Researcher: The target is methylated-DNA--[protein]-cysteine S-methyltransferase from Acidobacteriota.

Target sequence: MAQIPWNQRVWRLVNRIPEGRVASYGQIARLLGEPRKARHVGYALAATPPGLIIPWQRVVNGQGRISFPEHSEKYRRQRGKLEDEGVEFSESGRINLRLFGWQPEG

Starting minibinder: SILDAFNDFLENGGPPTDEMLRAMARMFREYLRRISGSSSSSSDEEEDEAAVASMSDAELRGMLRSIAEFFEDPAVLARLAQ

Here is the predicted structure of the unmutated complex.
Amino acid sequence: MAQIPWNQRVWRLVNRIPEGRVASYGQIARLLGEPRKARHVGYALAATPPGLIIPWQRVVNGQGRISFPEHSEKYRRQRGKLEDEGVEFSESGRINLRLFGWQPEG
Amino acid sequence: SILDAFNDFLENGGPPTDEMLRAMARMFREYLRRISGSSSSSSDEEEDEAAVASMSDAELRGMLRSIAEFFEDPAVLARLAQ
Repeated sequence: MAQIPWNQRVWRLVNRIPEGRVASYGQIARLLGEPRKARHVGYALAATPPGLIIPWQRVVNGQGRISFPEHSEKYRRQRGKLEDEGVEFSESGRINLRLFGWQPEG
Repeated sequence: SILDAFNDFLENGGPPTDEMLRAMARMFREYLRRISGSSSSSSDEEEDEAAVASMSDAELRGMLRSIAEFFEDPAVLARLAQ
């Protein structure tokens, strides 16, 4: 049986993250059965085809931080989208993953 | 220029050359380094090149857009692509 390509599996799973929740790159990799491939989750998100709409803003690093530099336009876009969804950032720029972390039911 | 080749690929598609794929891998490695703050190893370099080489045209377009949005400065992109 042919397996769905990795990037497509990442995009499908990211689409399941609810509004107002976040997941880490490592969490996505673990849920896909590949706990060592967090970097390849980053590949998949960067390689999202033009016109494919996925909630990429809901993916953060394992410390609850946006991965882009705080001065960058991409950081501002991601933070703004998350705040519009009701996600809160601490003074240091961390998201409390116990409160806002995605907990998919098995 | 290499940037003109990237723009042509984004507009018209077609198979990228090996030179374009290696340049994309170099830019992507720098992109990931800046996002993560970590250095990459030489074994990561081979994995990154293989990953880029296995991408569809649509995925390569997405990657180029992500890199261009992150770096924004054409002079930086041209230098990284060399």

Modeller: All the structures and binding effects here are computed, not measured.

Researcher: Binder Ser43 has no lasting target contact, while Ser66 rests against target Ala46 and hydrogen-bonds to its backbone. If I introduce S43T and S66T, does predicted binding go down?

Modeller: No, it holds steady. Thr66 keeps serine's contacts and Thr43 adds none, while binder Met63 loses a backbone hydrogen bond to Ala46. The starting design remains our reference for comparison.

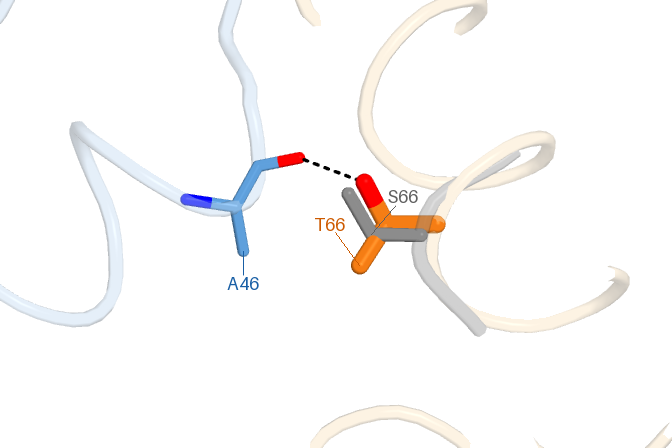
S66T beside target Ala46, with the old side chain gray, the new one orange and the target blue. Only one of the repeated predictions is pictured each time, with dashes for its possible hydrogen bonds; the text goes by what most predictions agree on, which may be fewer bonds.

Researcher: Binder Ile35 lies against target Ser67 and Phe68, and Glu47 forms a salt bridge with target Arg39. Is the I35Y, E47Y variant predicted to bind better or worse?

Modeller: Worse, and no reliable bound arrangement emerges. Tyrosine may be too bulky at 35, and it removes the charge at 47, but either substitution could be responsible.

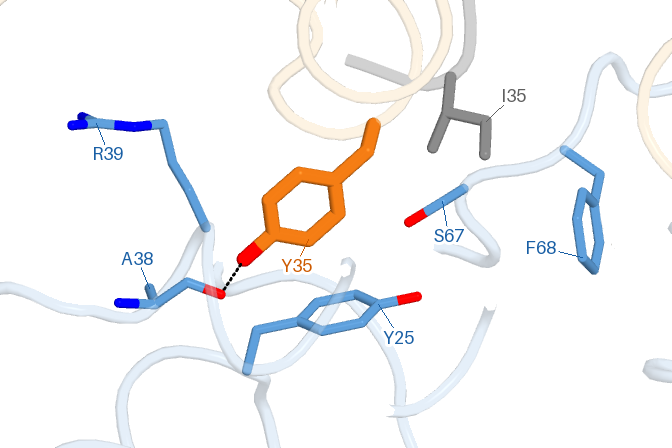
I35Y with target Tyr25, Ala38, Arg39, Ser67 and Phe68.

Researcher: Binder Leu32, on the same helix as Ile35, contacts target Tyr43. For predicted binding, is L32M with I35M an upgrade or a downgrade?

Modeller: An upgrade, and the new reference. Met32 still meets Tyr43, and Met35 meets Ser67 and Phe68. Flexible, unbranched methionine may fit these surfaces more comfortably, though the credit belongs to the pair.

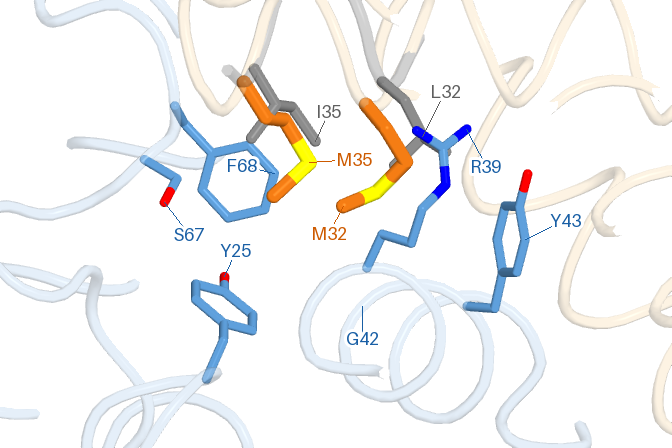
L32M and I35M with target Tyr25, Arg39, Gly42, Tyr43, Ser67 and Phe68.

Researcher: Binder Met32 now leans on target Tyr43. True or false: M32E strengthens predicted binding.

Modeller: False; it gets much weaker, with no dependable placement on the target. Leucine and methionine both offer Tyr43 a nonpolar surface, whereas glutamate probably pays heavily to bury its charge there.

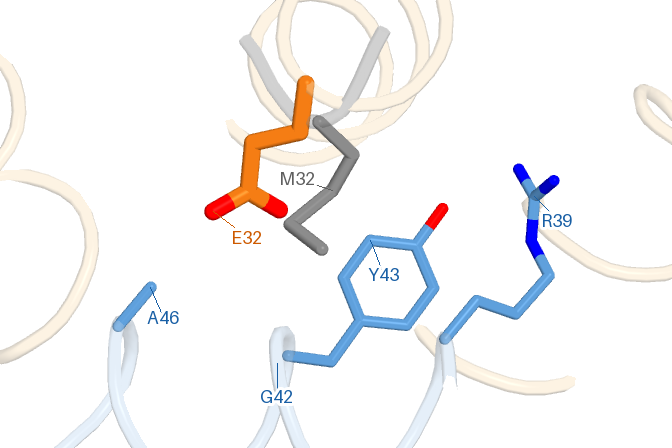
M32E laid onto the reference pose, with target Arg39, Gly42, Tyr43 and Ala46.

Researcher: Binder Ser66 touches target Ala46 and bonds to its backbone. Is binding predicted to be better with S66T alone?

Modeller: Yes, much better, so this becomes the reference. Thr66 keeps those contacts, binder Asp48 gains a backbone hydrogen bond to target Tyr43, and binder Glu59 reaches target Ala47. Threonine's extra methyl may snug the fit while preserving the hydroxyl. The earlier neutral variant included S43T and lacked the two new methionines, so the benefit seems to depend on context.

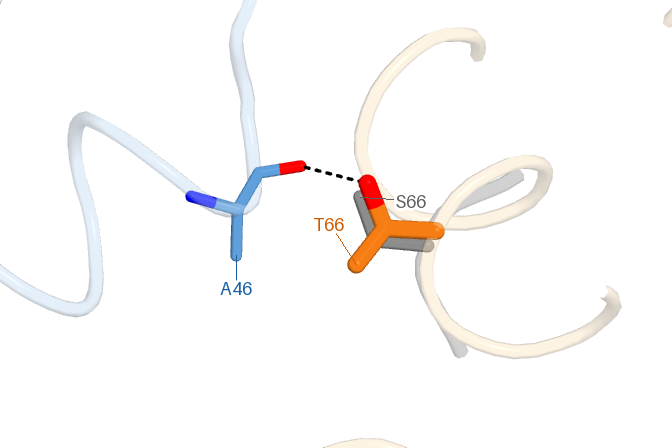
S66T beside target Ala46.

Researcher: Binder Phe28 covers target Tyr43 and Ala46, while Ser43 has no stable partner. If I introduce F28A and S43T, does predicted binding go down?

Modeller: Yes, it drops. Ala28 reaches Tyr43 but not Ala46, binder Ala51 loses Tyr43, and Thr43 stays unengaged. Removing the ring plausibly leaves a gap, although S43T could contribute too.

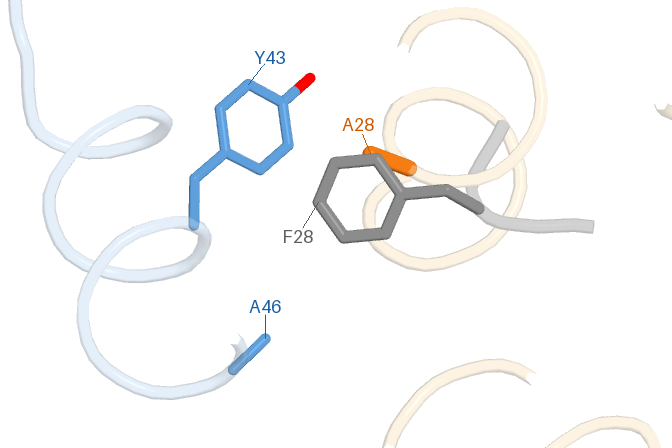
F28A with target Tyr43 and Ala46.

Researcher: Binder Gly62, in helix 4, just grazes the target from Ala46 through Pro50. I'm deciding whether to order G62S. Is it expected to bind better or worse?

Modeller: Far worse. Ser62 contacts target Ala47 and hydrogen-bonds to the Thr48 backbone, but binder Arg61 loses target Pro50, and binder Asp48 loses its backbone bond to target Tyr43. Glycine probably allows a close approach that even a small side chain disturbs.

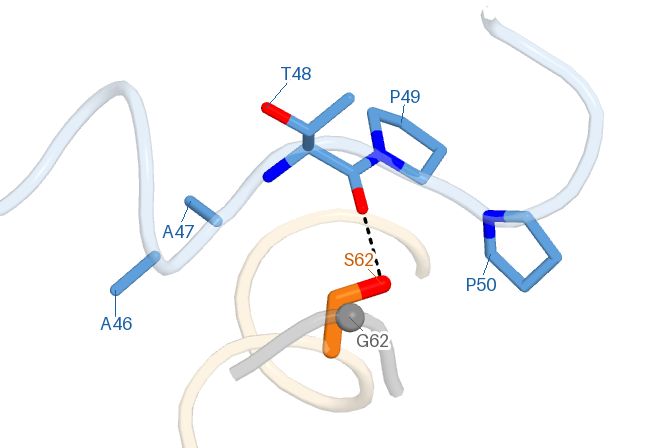
G62S with target Ala46, Ala47, Thr48, Pro49 and Pro50.

Researcher: Neither Ser36 nor Ser43 of the binder engages the target consistently. Is S36E with S43T a predicted upgrade or downgrade?

Modeller: A downgrade. Glu36 forms a salt bridge with target Arg39, and Thr43 again finds no partner. That bridge sounds favorable, so the contacts don't explain the decline.

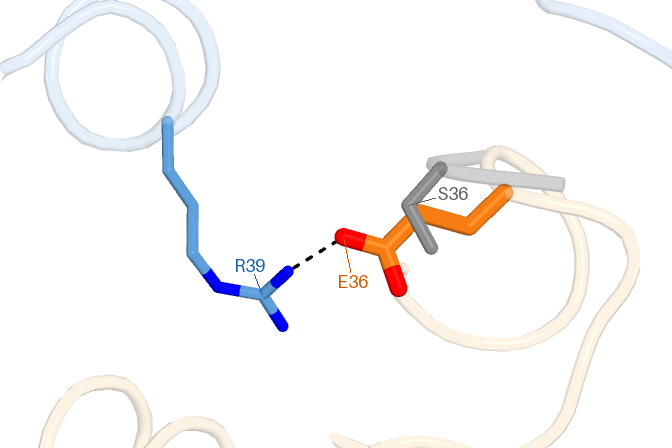
S36E with target Arg39.

Researcher: Binder Arg33 makes no lasting target contact, and Glu72 only brushes target Glu73. True or false: R33D with E72A strengthens predicted binding.

Modeller: False; it gets much weaker. Asp33 only skims target Arg39, Ala72 has no partner, and the binder shifts. Its Arg29 ends up near the like-charged Arg39, and its Glu59 loses target Asn7 and Ala47. That rearrangement may be the cost, but I can't assign it to either substitution.

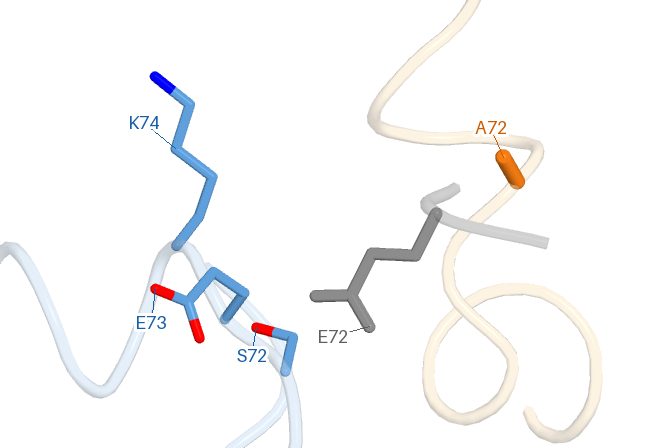
E72A with target Ser72, Glu73 and Lys74.

Researcher: Back to the unengaged binder Ser36. Is binding predicted to be better with S36E alone?

Modeller: No, worse. The bridge to target Arg39 forms again, so the decline doesn't require S43T. Binder Asp44 and Asp48 already pair with that arginine, and perhaps another acid crowds them with negative charge.

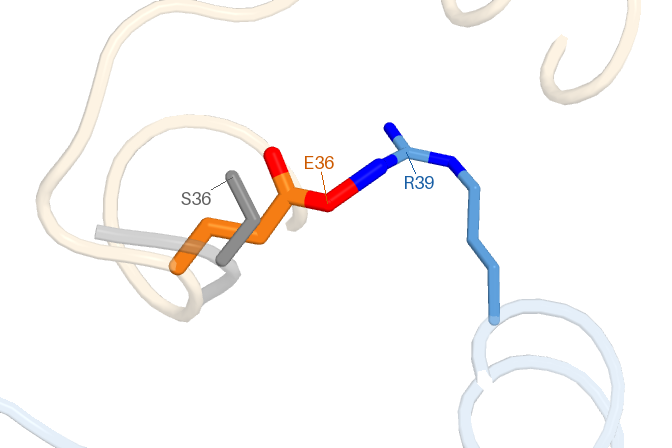
S36E beside target Arg39.

Researcher: Binder Met63 only lightly touches target Ala46 and Ala47 in the reference. If I introduce M63L, does predicted binding go down?

Modeller: No, it holds steady. Leu63 settles against Ala46, so this small nonpolar patch seems to accept either side chain. The reference keeps methionine.

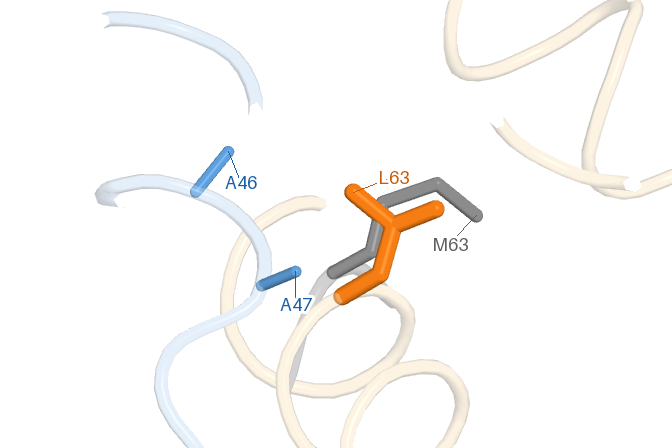
M63L with target Ala46 and Ala47.

Researcher: Binder Arg33 has no regular partner on the target. Is R33K predicted to bind better or worse?

Modeller: Neither, it's about the same, and the reference stands. Lys33 also stays clear of the target, and retaining the positive charge probably leaves its surroundings undisturbed.

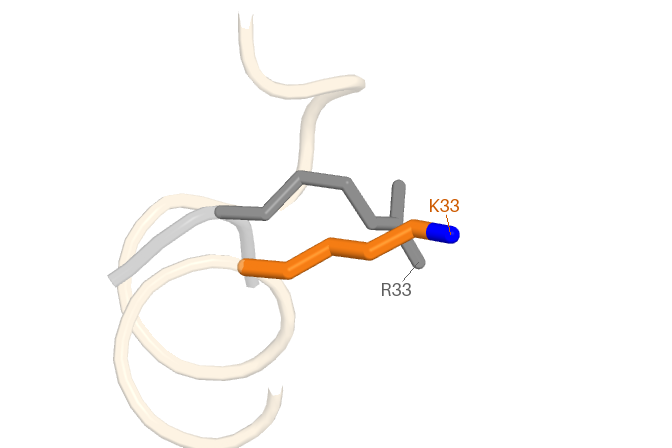
R33K, with no target residue close enough to be drawn.

Researcher: Binder Ala51, in helix 3, sits against target Tyr43. Is A51L a predicted upgrade or downgrade?

Modeller: A large downgrade. Leu51 reaches target Trp6 and His40 as well as Tyr43. However, binder Asp48 loses its backbone bond to Tyr43, and binder Glu59 and Arg61 lose target Ala47 and Pro50. The larger side chain probably wedges the binder out of its close fit.

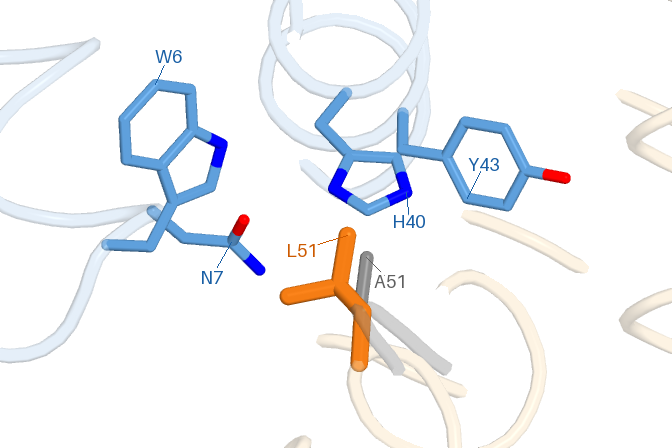
A51L with target Trp6, Asn7, His40 and Tyr43, the old binder laid onto the new pose.

Researcher: Binder Glu59 hydrogen-bonds to target Asn7 and touches Trp11 and Ala47. Binder Glu69 forms salt bridges with target Lys74 and Arg77. True or false: E59D with E69L strengthens predicted binding.

Modeller: False; it gets much weaker, and the binder's position becomes uncertain. Aspartate may be too short at 59, and leucine cannot form salt bridges at 69. Their separate costs are unknown.

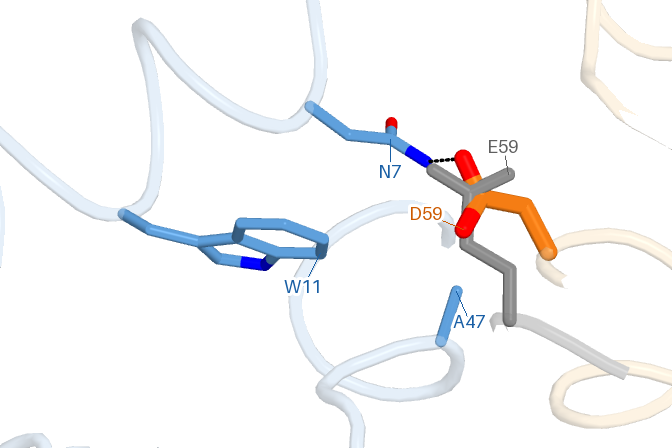
E59D with target Asn7, Trp11 and Ala47.

Researcher: Binder Phe28 spans target Tyr43 and Ala46, and Glu69 pairs with target Lys74 and Arg77. Is binding predicted to be better with F28L and E69D?

Modeller: No, far worse. Leu28 keeps Tyr43 but loses Ala46, while Asp69 scarcely reaches Lys74 and makes neither salt bridge. Both replacements preserve the general chemistry, which suggests that reach matters at one or both sites.

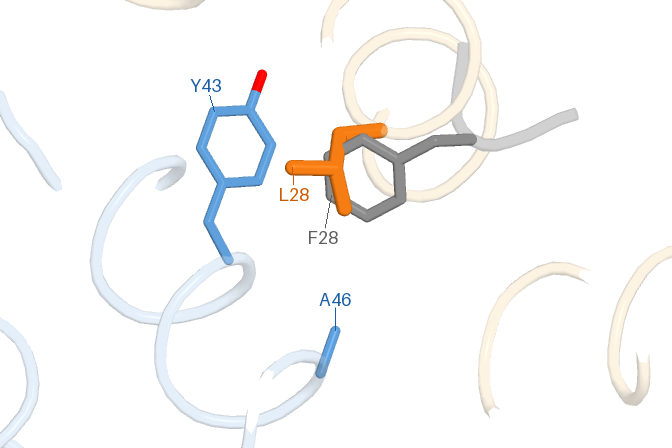
F28L with target Tyr43 and Ala46.

Researcher: Binder Asp44 lies against target Arg39 and forms a salt bridge with it. Binder Glu47 now only grazes target Arg39, His40 and Tyr43. If I introduce D44N and E47R, does predicted binding go down?

Modeller: Yes, sharply. Asn44 still touches Arg39 but without the bridge, and Arg47 brushes target Lys37 and His40. Together they make helix 3 less negative, which probably suits this basic patch poorly.

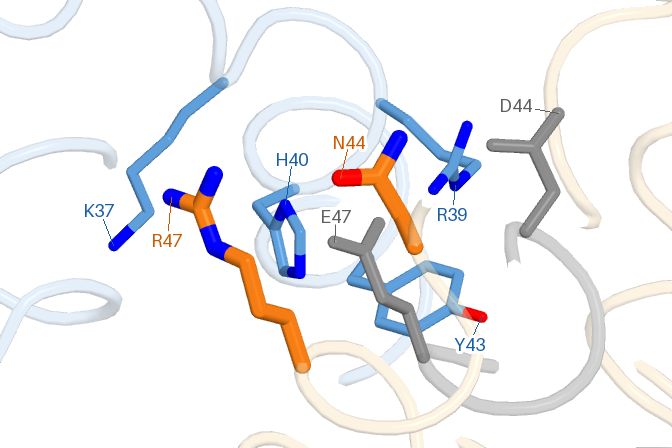
D44N and E47R with target Lys37, Arg39, His40 and Tyr43.

Researcher: Binder Met20 has no persistent target contact, and Met63 skims target Ala46 and Ala47. Is M20Q with M63L predicted to bind better or worse?

Modeller: Better; it becomes the reference. Leu63 nestles against both alanines, while Gln20 stays off the target. Binder Ser40 gains a hydrogen bond to target Arg39, binder Glu47 meets target His40, and binder Asp73 bonds to the backbone of target Glu73, though binder Phe70 loses target Phe68. M63L alone was neutral, so M20Q appears to help indirectly, by itself or together with the leucine.

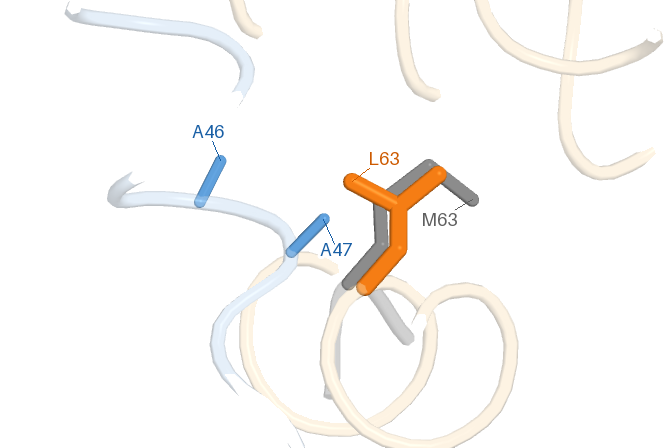
M63L with target Ala46 and Ala47.

Researcher: Which design comes out best overall?

Modeller: That last variant, carrying M20Q, L32M, I35M, M63L and S66T. It is predicted to bind far better than the starting design, with a confidently modelled interface.

Final sequence: SILDAFNDFLENGGPPTDEQLRAMARMFREYMRRMSGSSSSSSDEEEDEAAVASMSDAELRGLLRTIAEFFEDPAVLARLAQ

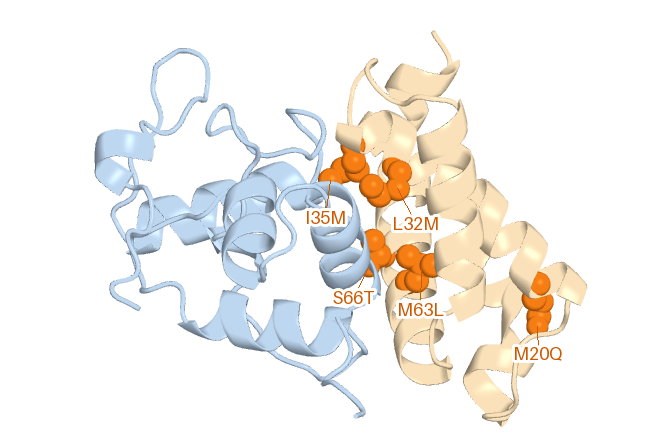
The final complex, with the target pale blue, the binder pale orange and side chains that differ from the start shown as orange spheres.

Researcher: What does this target want from a binder?

Modeller: The predictions favor a close, largely nonpolar fit around target Tyr43, Ala46 and Ala47. On the binder, that means Phe28 and Met32 against the tyrosine, leucine or methionine at 63, and Thr66 bonding to the Ala46 backbone. Met35 covers target Ser67 and Phe68. Binder positions 51 and 62 do best small, as alanine and glycine.

Around that center, the predictions favor acids with the right reach: binder Asp44 and Asp48 for target Arg39, Glu59 for target Asn7, and Glu69 for target Lys74 and Arg77. Support for these, and for Phe28, comes from modelled contacts and paired substitutions, so their individual importance is less certain.

Avoid glutamate at binder position 32 or 36 and added bulk at 51 or 62, and be wary of making helix 3 less acidic. In these predictions, a new contact can cost more than it brings, especially when the existing fit has to give way.